Engineer: How does a small helical protein grip a surface where exposed leucines and tyrosines lie among polar side chains? It has to cover the greasy parts without stranding polar groups away from water. The target is a HicB family antitoxin of a type II toxin-antitoxin system, from a Caldilineaceae bacterium.

Target sequence: MNTQPFIYQIRVQGHFGNTLSEWFAPLRVCNEPTGEAALTGLMRDQAELYGVLLKLYNLNFTLIAVQRVATTDEHN

Starting minibinder: SESESSSEEIQRLVERLFQMFLSGDFDEDEFEEILKKIKPIDPEGFKRLKKLFEVMMEVFEENPDGDGEMIEFFREILRLMRKRQ

Here is the predicted structure of the unmutated complex.
């Protein structure tokens, strides 16, 4: 079981209003002109990531993709 | 609540599937019975659920620090969902 944190980007079909965006804090939600949305943020482990995916499913979003985002180097 | 909507029932069933996943306490017969309940009630939700597990497995396989139990769990989930197609 992996407990290593990573920054993830989760893409879904649809857009978020203010209330739904707040439910996913501290993830950053970006509504795209294409009709998609991206949720980006640090997940402390895989269980936290899968919990977010389950929340999205329960809200009737269709998942498009999940990607690990390479962290910026520590110089910054 | 005195009554449960089909949406609430689907949510409860999906949460049970997810709990089997998180606990590692996988019961193939219970999982298949839950899938049998979901598909006729909400066939669109079933397709989204398949996509959910496909995405979860892709994340897990691309970052393989997990043990073989988790890989086998995802493989079995998707096998059962394809069987129900």
């Amino acid at each position: 079981m992996n407990t290593q944190p990573f920054i993830y980007q989760i893409r879904v079909q649809g857009h978020f209003g203010n209330t739904l965006s707040e439910w996913f804090a501290p993830l950053r939600v970006c509504n795209e002109p294409t009709g998609e949305a991206a949720l980006t943020g640090l997940m402390r482990d895989q269980a936290e990531l899968y919990g977010v995916l389950l929340k999205l499913y329960n809200l009737n979003f269709t998942l498009i993709a999940v990607q690990r985002v390479a962290t910026t180097d520590e110089h910054n | 609540s005195e009554s449960e909507s089909s949406s609430e029932e689907i949510q409860r069933l999906v949460e049970r599937l997810f709990q089997m996943f998180l606990s590692g306490d996988f019961d193939e017969d219970e999982f298949e019975e839950i899938l049998k309940k979901i598909k006729p009630i909400d066939p669109e939700g079933f397709k989204r659920l398949k996509k959910l597990f496909e995405v979860m497995m892709e994340v897990f396989e691309e970052n393989p620090d997990g043990d073989g139990e988790m890989i086998e769990f995802f493989r079995e989930i998707l096998r059962l969902m394809r069987k129900r197609q």

Analyst: All structures and effects on binding here come from computation, not experiment.

Engineer: Take the binder mutation Val59Leu. This helix 3 valine rests against target Leu49 and Val66.

Analyst: Predicted affinity rises sharply, making this the running best. Leu59 touches target Tyr8, Val66 and Gln67, and binder Val55 gains target Leu63 and Ala65. The longer side chain probably reaches the target's strands better, although binder Met56 loses its backbone hydrogen bond to target Tyr50.

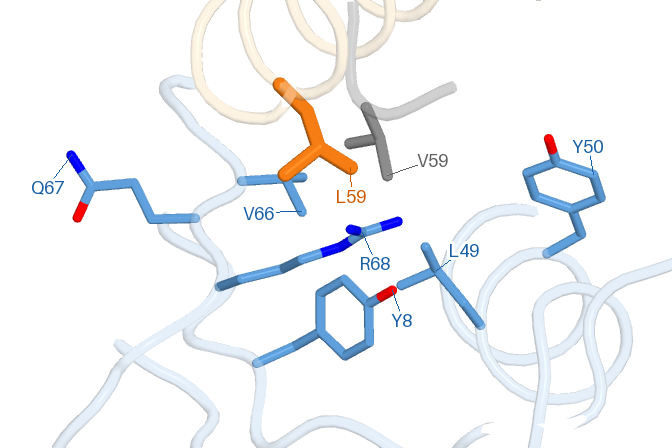
Val59Leu near target Tyr8, Val66 and Gln67, with the old side chain gray, the new one orange and target residues blue. In every panel, a dashed line is a polar contact in that particular model; the text follows the consensus of the predictions, so the two can differ.

Engineer: What about Leu52Ala + Val55Arg + Met56Phe + Asp65Ser? The helix 3 residues cover target Tyr50, Leu53, Leu63, Ala65 and Val66, while Asp65 grazes target Arg68.

Analyst: Predicted affinity falls steeply, and no reliable pose emerges. Shrinking, charging and enlarging neighbors on one hydrophobic face plausibly spoils its fit, but the causes cannot be separated.

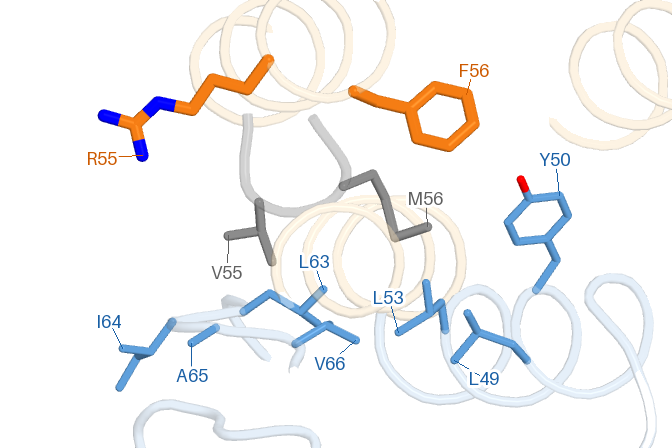
Met56Phe and Val55Arg, overlaid on the earlier pose, near target Tyr50, Leu53 and Val66.

Engineer: And Phe18Glu + Leu22Val + Arg48Asn + Met70Leu? In helix 1, Phe18 contacts target Tyr50 and Leu54, and Leu22 target Ala47 and Tyr50. Arg48 lies along target Tyr57, Asn60 and Thr62, hydrogen-bonding to Asn60 and the Tyr57 backbone. Met70 brushes target Tyr50.

Analyst: The set is computed to be very unfavorable, with placement uncertain. Glutamate may suit Phe18's greasy site poorly, and asparagine lacks arginine's reach.

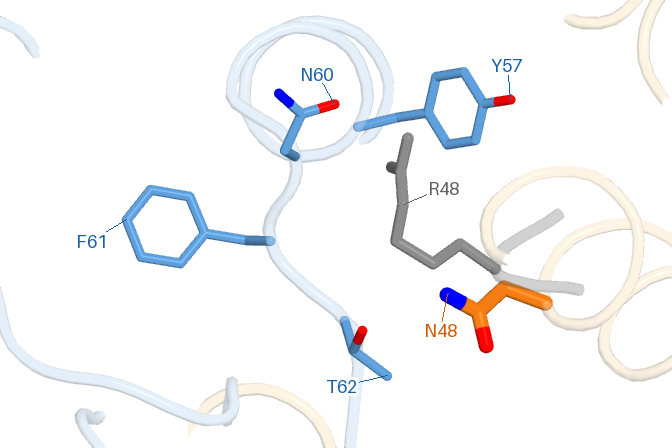
Arg48Asn, overlaid on the earlier pose, near target Tyr57, Asn60 and Thr62.

Engineer: How does Val14Ala + Gly45Ser + Val55Thr + Met57Glu fare? Val14 touches target Tyr57, to which Gly45's backbone hydrogen-bonds. Val55 sits on target Leu63, Ala65 and Val66; Met57 has no stable contact.

Analyst: Predicted affinity decreases greatly, leaving no trustworthy complex. Threonine's hydroxyl on a hydrophobic patch is one possible cause.

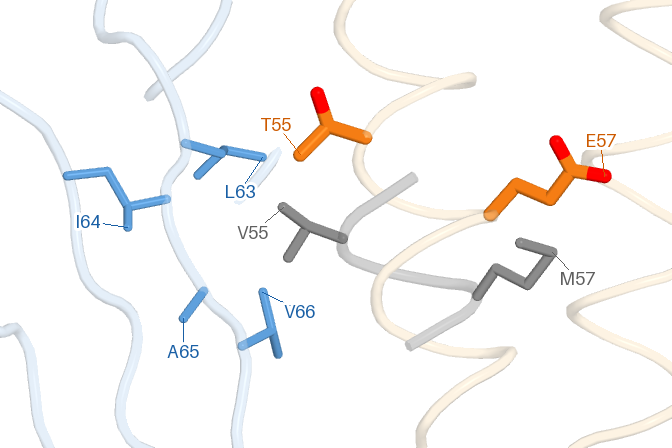
Val55Thr and Met57Glu with target Leu63, Ala65 and Val66.

Engineer: Consider Leu22Phe + Arg48His, again at the leucine on target Ala47 and Tyr50 and the arginine along target Tyr57 and Asn60.

Analyst: Predicted affinity falls a long way, and the pose is unresolved. Histidine probably cannot reproduce arginine's hydrogen bonds, though the bulkier Phe22 could also be responsible.

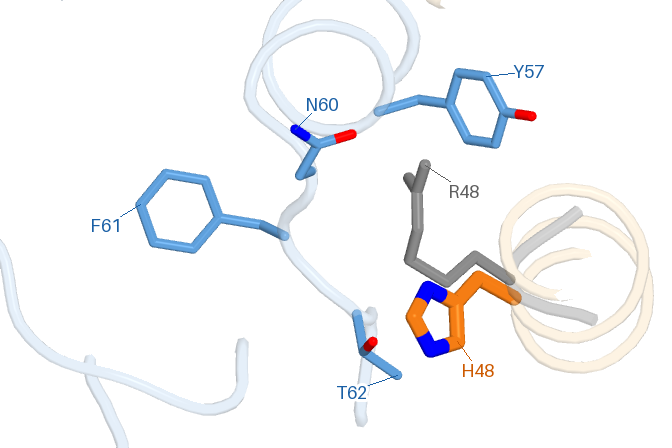
Arg48His, overlaid on the earlier pose, near target Tyr57 and Asn60.

Engineer: What of Val14Met + Asp42Val? Val14 meets target Tyr57, and loop residue Asp42 has no lasting partner on the target.

Analyst: This is computed to be strongly unfavorable, without a dependable pose. Methionine may crowd the tyrosine, or losing the aspartate may disturb the binder's loop.

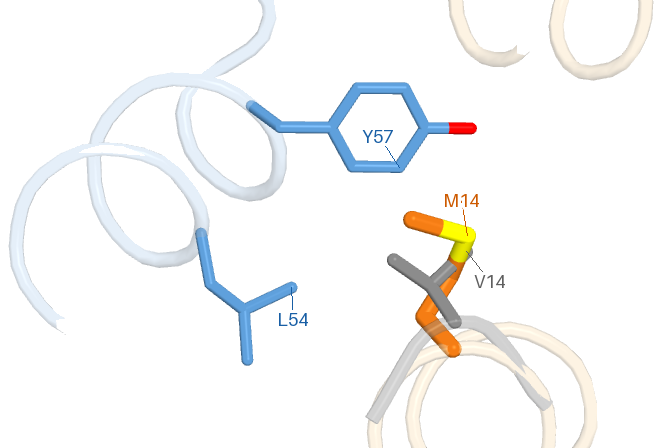
Val14Met beside target Leu54 and Tyr57.

Engineer: Now Leu22Glu + Gly66Met. Leu22 lies on target Ala47 and Tyr50; Gly66, in a loop, makes no steady contact.

Analyst: Predicted affinity increases, and both mutations enter the running best. Glu22 keeps the same partners, perhaps packing through its methylenes with its charge in water. Met66 reaches target Gln46 and Arg68. That added surface may explain the gain, but neither mutation is tested alone.

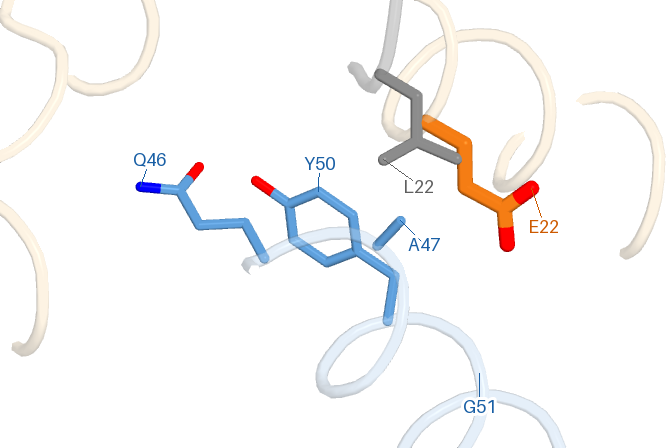
Leu22Glu beside target Ala47 and Tyr50.

Engineer: And Gln11Ala + Phe18Val + Phe21Trp + Arg48Val? Gln11 skims target Asn58, the phenylalanines share target Tyr50, and Phe18 also covers target Leu53 and Leu54. Arg48 still bonds to target Tyr57 and Asn60.

Analyst: There is a large fall in predicted affinity and no credible pose. Valine offers neither Phe18's broad ring nor Arg48's hydrogen-bond donors, and either loss might matter.

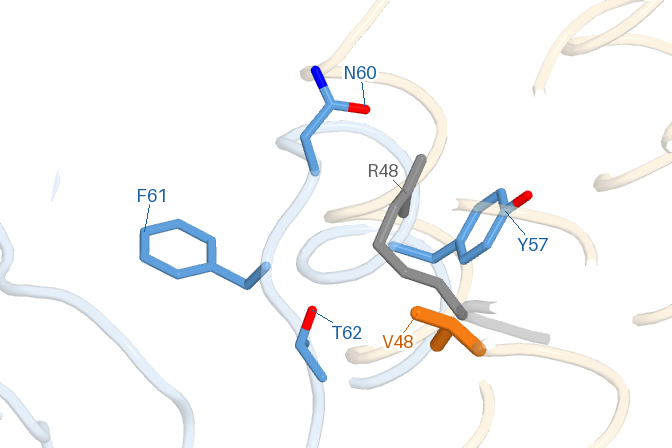
Arg48Val, overlaid on the earlier pose, near target Tyr57, Asn60 and Thr62.

Engineer: Take Phe18Asp + Leu49Asn + Leu52Ile + Met66Leu. On the target, Phe18 contacts Tyr50, Leu53 and Leu54; the leucines touch Tyr57 and Leu63 respectively; Met66 meets Gln46 and Arg68.

Analyst: Predicted affinity decreases sharply, and the binder cannot be placed with confidence. Putting short polar groups at positions 18 and 49 likely sacrifices hydrophobic packing.

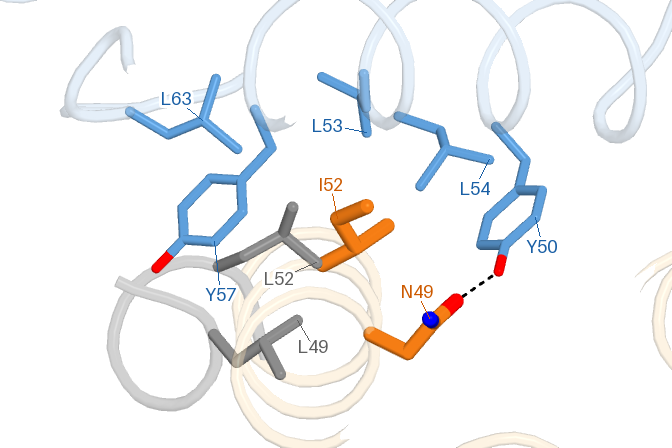
Leu52Ile and Leu49Asn near target Leu53, Tyr57 and Leu63.

Engineer: What happens with Gln11Pro + Val14Ala + Ser23Ala + Glu69Gly? Gln11 grazes target Asn58 and Val14 touches target Tyr57; the others lack steady contacts.

Analyst: The combination is computed to be favorable and becomes the running best. Pro11 and Ala14 keep those partners, so Val14Ala is tolerable in this company. Binder Val55 gains target Ile64, Phe60 gains target Tyr50, and Met66 gains target Tyr8. Binder Leu59 loses that tyrosine, and Arg48 its bond to the target Tyr57 backbone. The interface seems to resettle, with no single mutation identifiable as the cause.

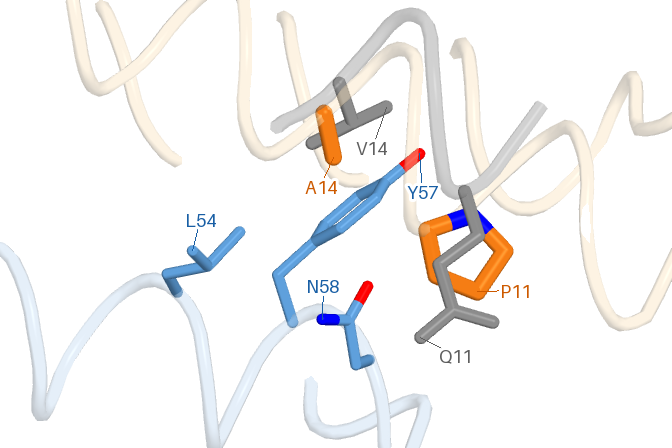
Val14Ala and Gln11Pro near target Tyr57 and Asn58.

Engineer: How about Lys37Glu + Met70His? Lys37, in helix 2, has no regular target contact; Met70, in helix 4, now leans on target Tyr50.

Analyst: Predicted affinity falls. His70 hydrogen-bonds to that tyrosine, and binder Val55 loses target Ile64. The bond may not repay the lost methionine packing, though the charge reversal could contribute.

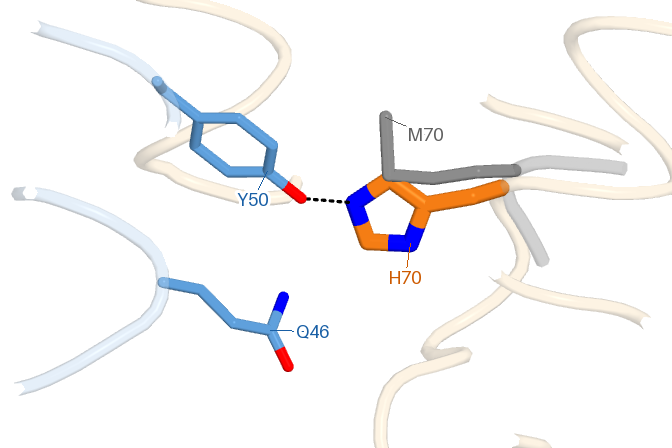
Met70His near target Gln46 and Tyr50.

Engineer: And Gly45Ala, where the binder's backbone bonds to target Tyr57?

Analyst: Predicted affinity is essentially unchanged, so the running best keeps glycine. The bond survives, presumably because it needs no side chain. Binder Leu52 gains target Tyr57, while Val55 loses target Ile64.

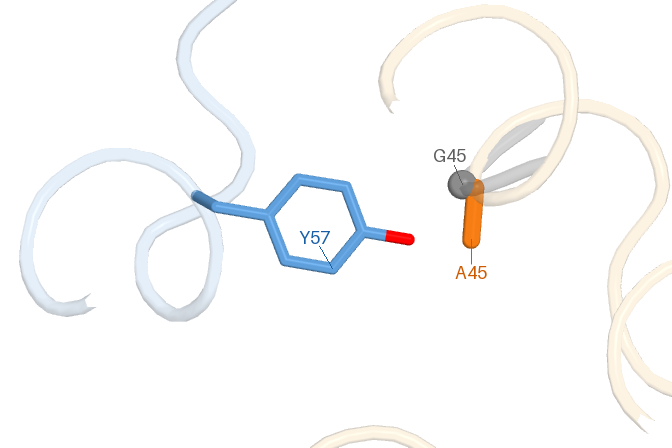
Gly45Ala beside target Tyr57.

Engineer: What about Phe21Leu, whose original ring contacts target Tyr50?

Analyst: Predicted affinity holds about level, and the mutation is not kept. Leu21 still touches that tyrosine, though binder Phe60 and Met70 no longer do, and Met66 loses a backbone bond to target Gln46. Aromaticity appears dispensable at position 21.

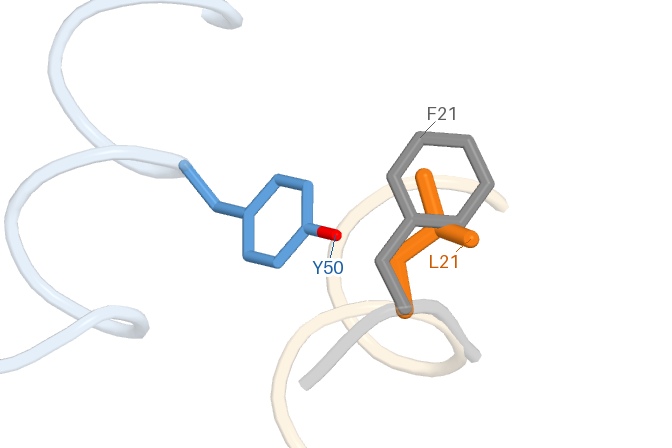
Phe21Leu beside target Tyr50.

Engineer: Consider Gly68Pro, at a loop position with no stable target contact.

Analyst: It is computed to be unfavorable. Pro68 makes no contact either, but binder Asp65 loses its hydrogen bond to target Asn2, and Val55 and Phe60 lose target Ile64 and Tyr50. Proline's rigid backbone may reshape the loop.

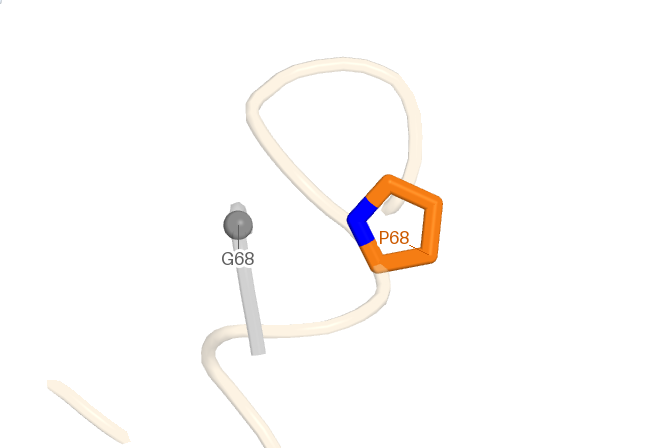
Gly68Pro, with the old binder overlaid on the new pose and no target residue close enough to draw.

Engineer: And Ile10Arg + Phe60Gln? Ile10 brushes target Tyr57, and Phe60 presses on target Tyr50.

Analyst: Predicted affinity decreases substantially. Neither replacement holds a contact, and the pose shifts. Despite some new contacts, binder Ala14, Glu15 and Phe18 lose target Tyr57, Leu54 and Tyr50 respectively. The original hydrophobic residues probably help position helix 1.

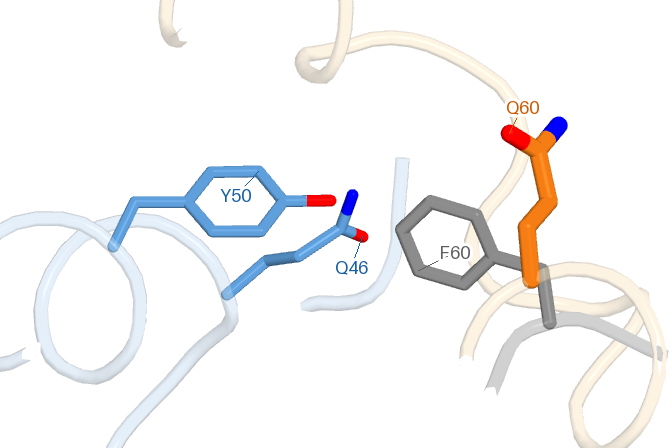
Phe60Gln near target Gln46 and Tyr50.

Engineer: What does Ile71Gly do? This helix 4 isoleucine has no steady hold on the target.

Analyst: Predicted affinity falls steeply. Gly71 has no hold either, while binder Phe60 and Met70 lose target Tyr50, and Val55 loses target Ile64. Glycine likely weakens the helix and the binder's internal packing.

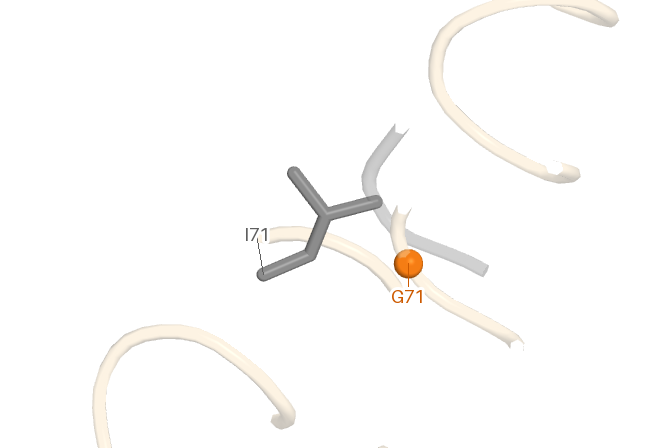
Ile71Gly, with no target residue close enough to draw.

Engineer: Take Arg48Lys + Leu49Arg. Both original residues touch target Tyr57, and Arg48 also contacts target Thr62 and hydrogen-bonds to target Asn60.

Analyst: The pair is computed to be highly unfavorable, with no convincing pose. Lysine keeps the charge but lacks the flat guanidinium, while Arg49 brings charge to a hydrophobic contact; either could be the cause.

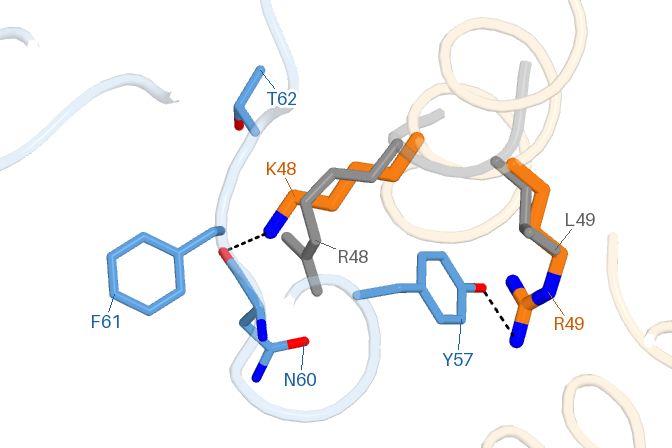
Arg48Lys and Leu49Arg near target Tyr57, Asn60 and Thr62.

Engineer: Which design is best overall?

Analyst: The one carrying Gln11Pro + Val14Ala + Leu22Glu + Ser23Ala + Val59Leu + Gly66Met + Glu69Gly. Its predicted affinity is far above the start's, and its interface is modelled with confidence.

Final sequence: SESESSSEEIPRLAERLFQMFEAGDFDEDEFEEILKKIKPIDPEGFKRLKKLFEVMMELFEENPDMDGGMIEFFREILRLMRKRQ

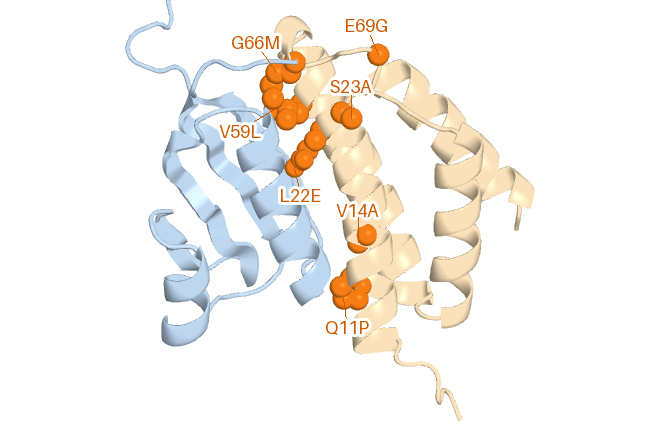
The final complex, with the target pale blue, the binder pale orange and changed side chains as orange spheres.

Engineer: So what does this target want from a binder?

Analyst: The predictions favor hydrophobic cover for target Tyr50, Leu53 and Leu54, supplied by binder Phe18, Met56, Phe60 and Met70, with phenylalanine or leucine at 21. Along target Leu63 through Gln67, they favor binder Leu52, Val55 and especially Leu59, the one gain isolated to a single mutation.

Around target Tyr57, they favor Leu49, a small residue at 45 and Arg48, which bonds to target Asn60. Every mutant replacing that arginine fares far worse in prediction, though each carries other changes. At the edge, binder Glu22 is accepted, Met66 adds packing, and Asp65 forms a salt bridge with target Arg68.

The predictions argue against polar or charged replacements on the hydrophobic face, proline at binder position 68 and glycine at 71. Residues that make no target contact can still matter, probably by holding the others in place.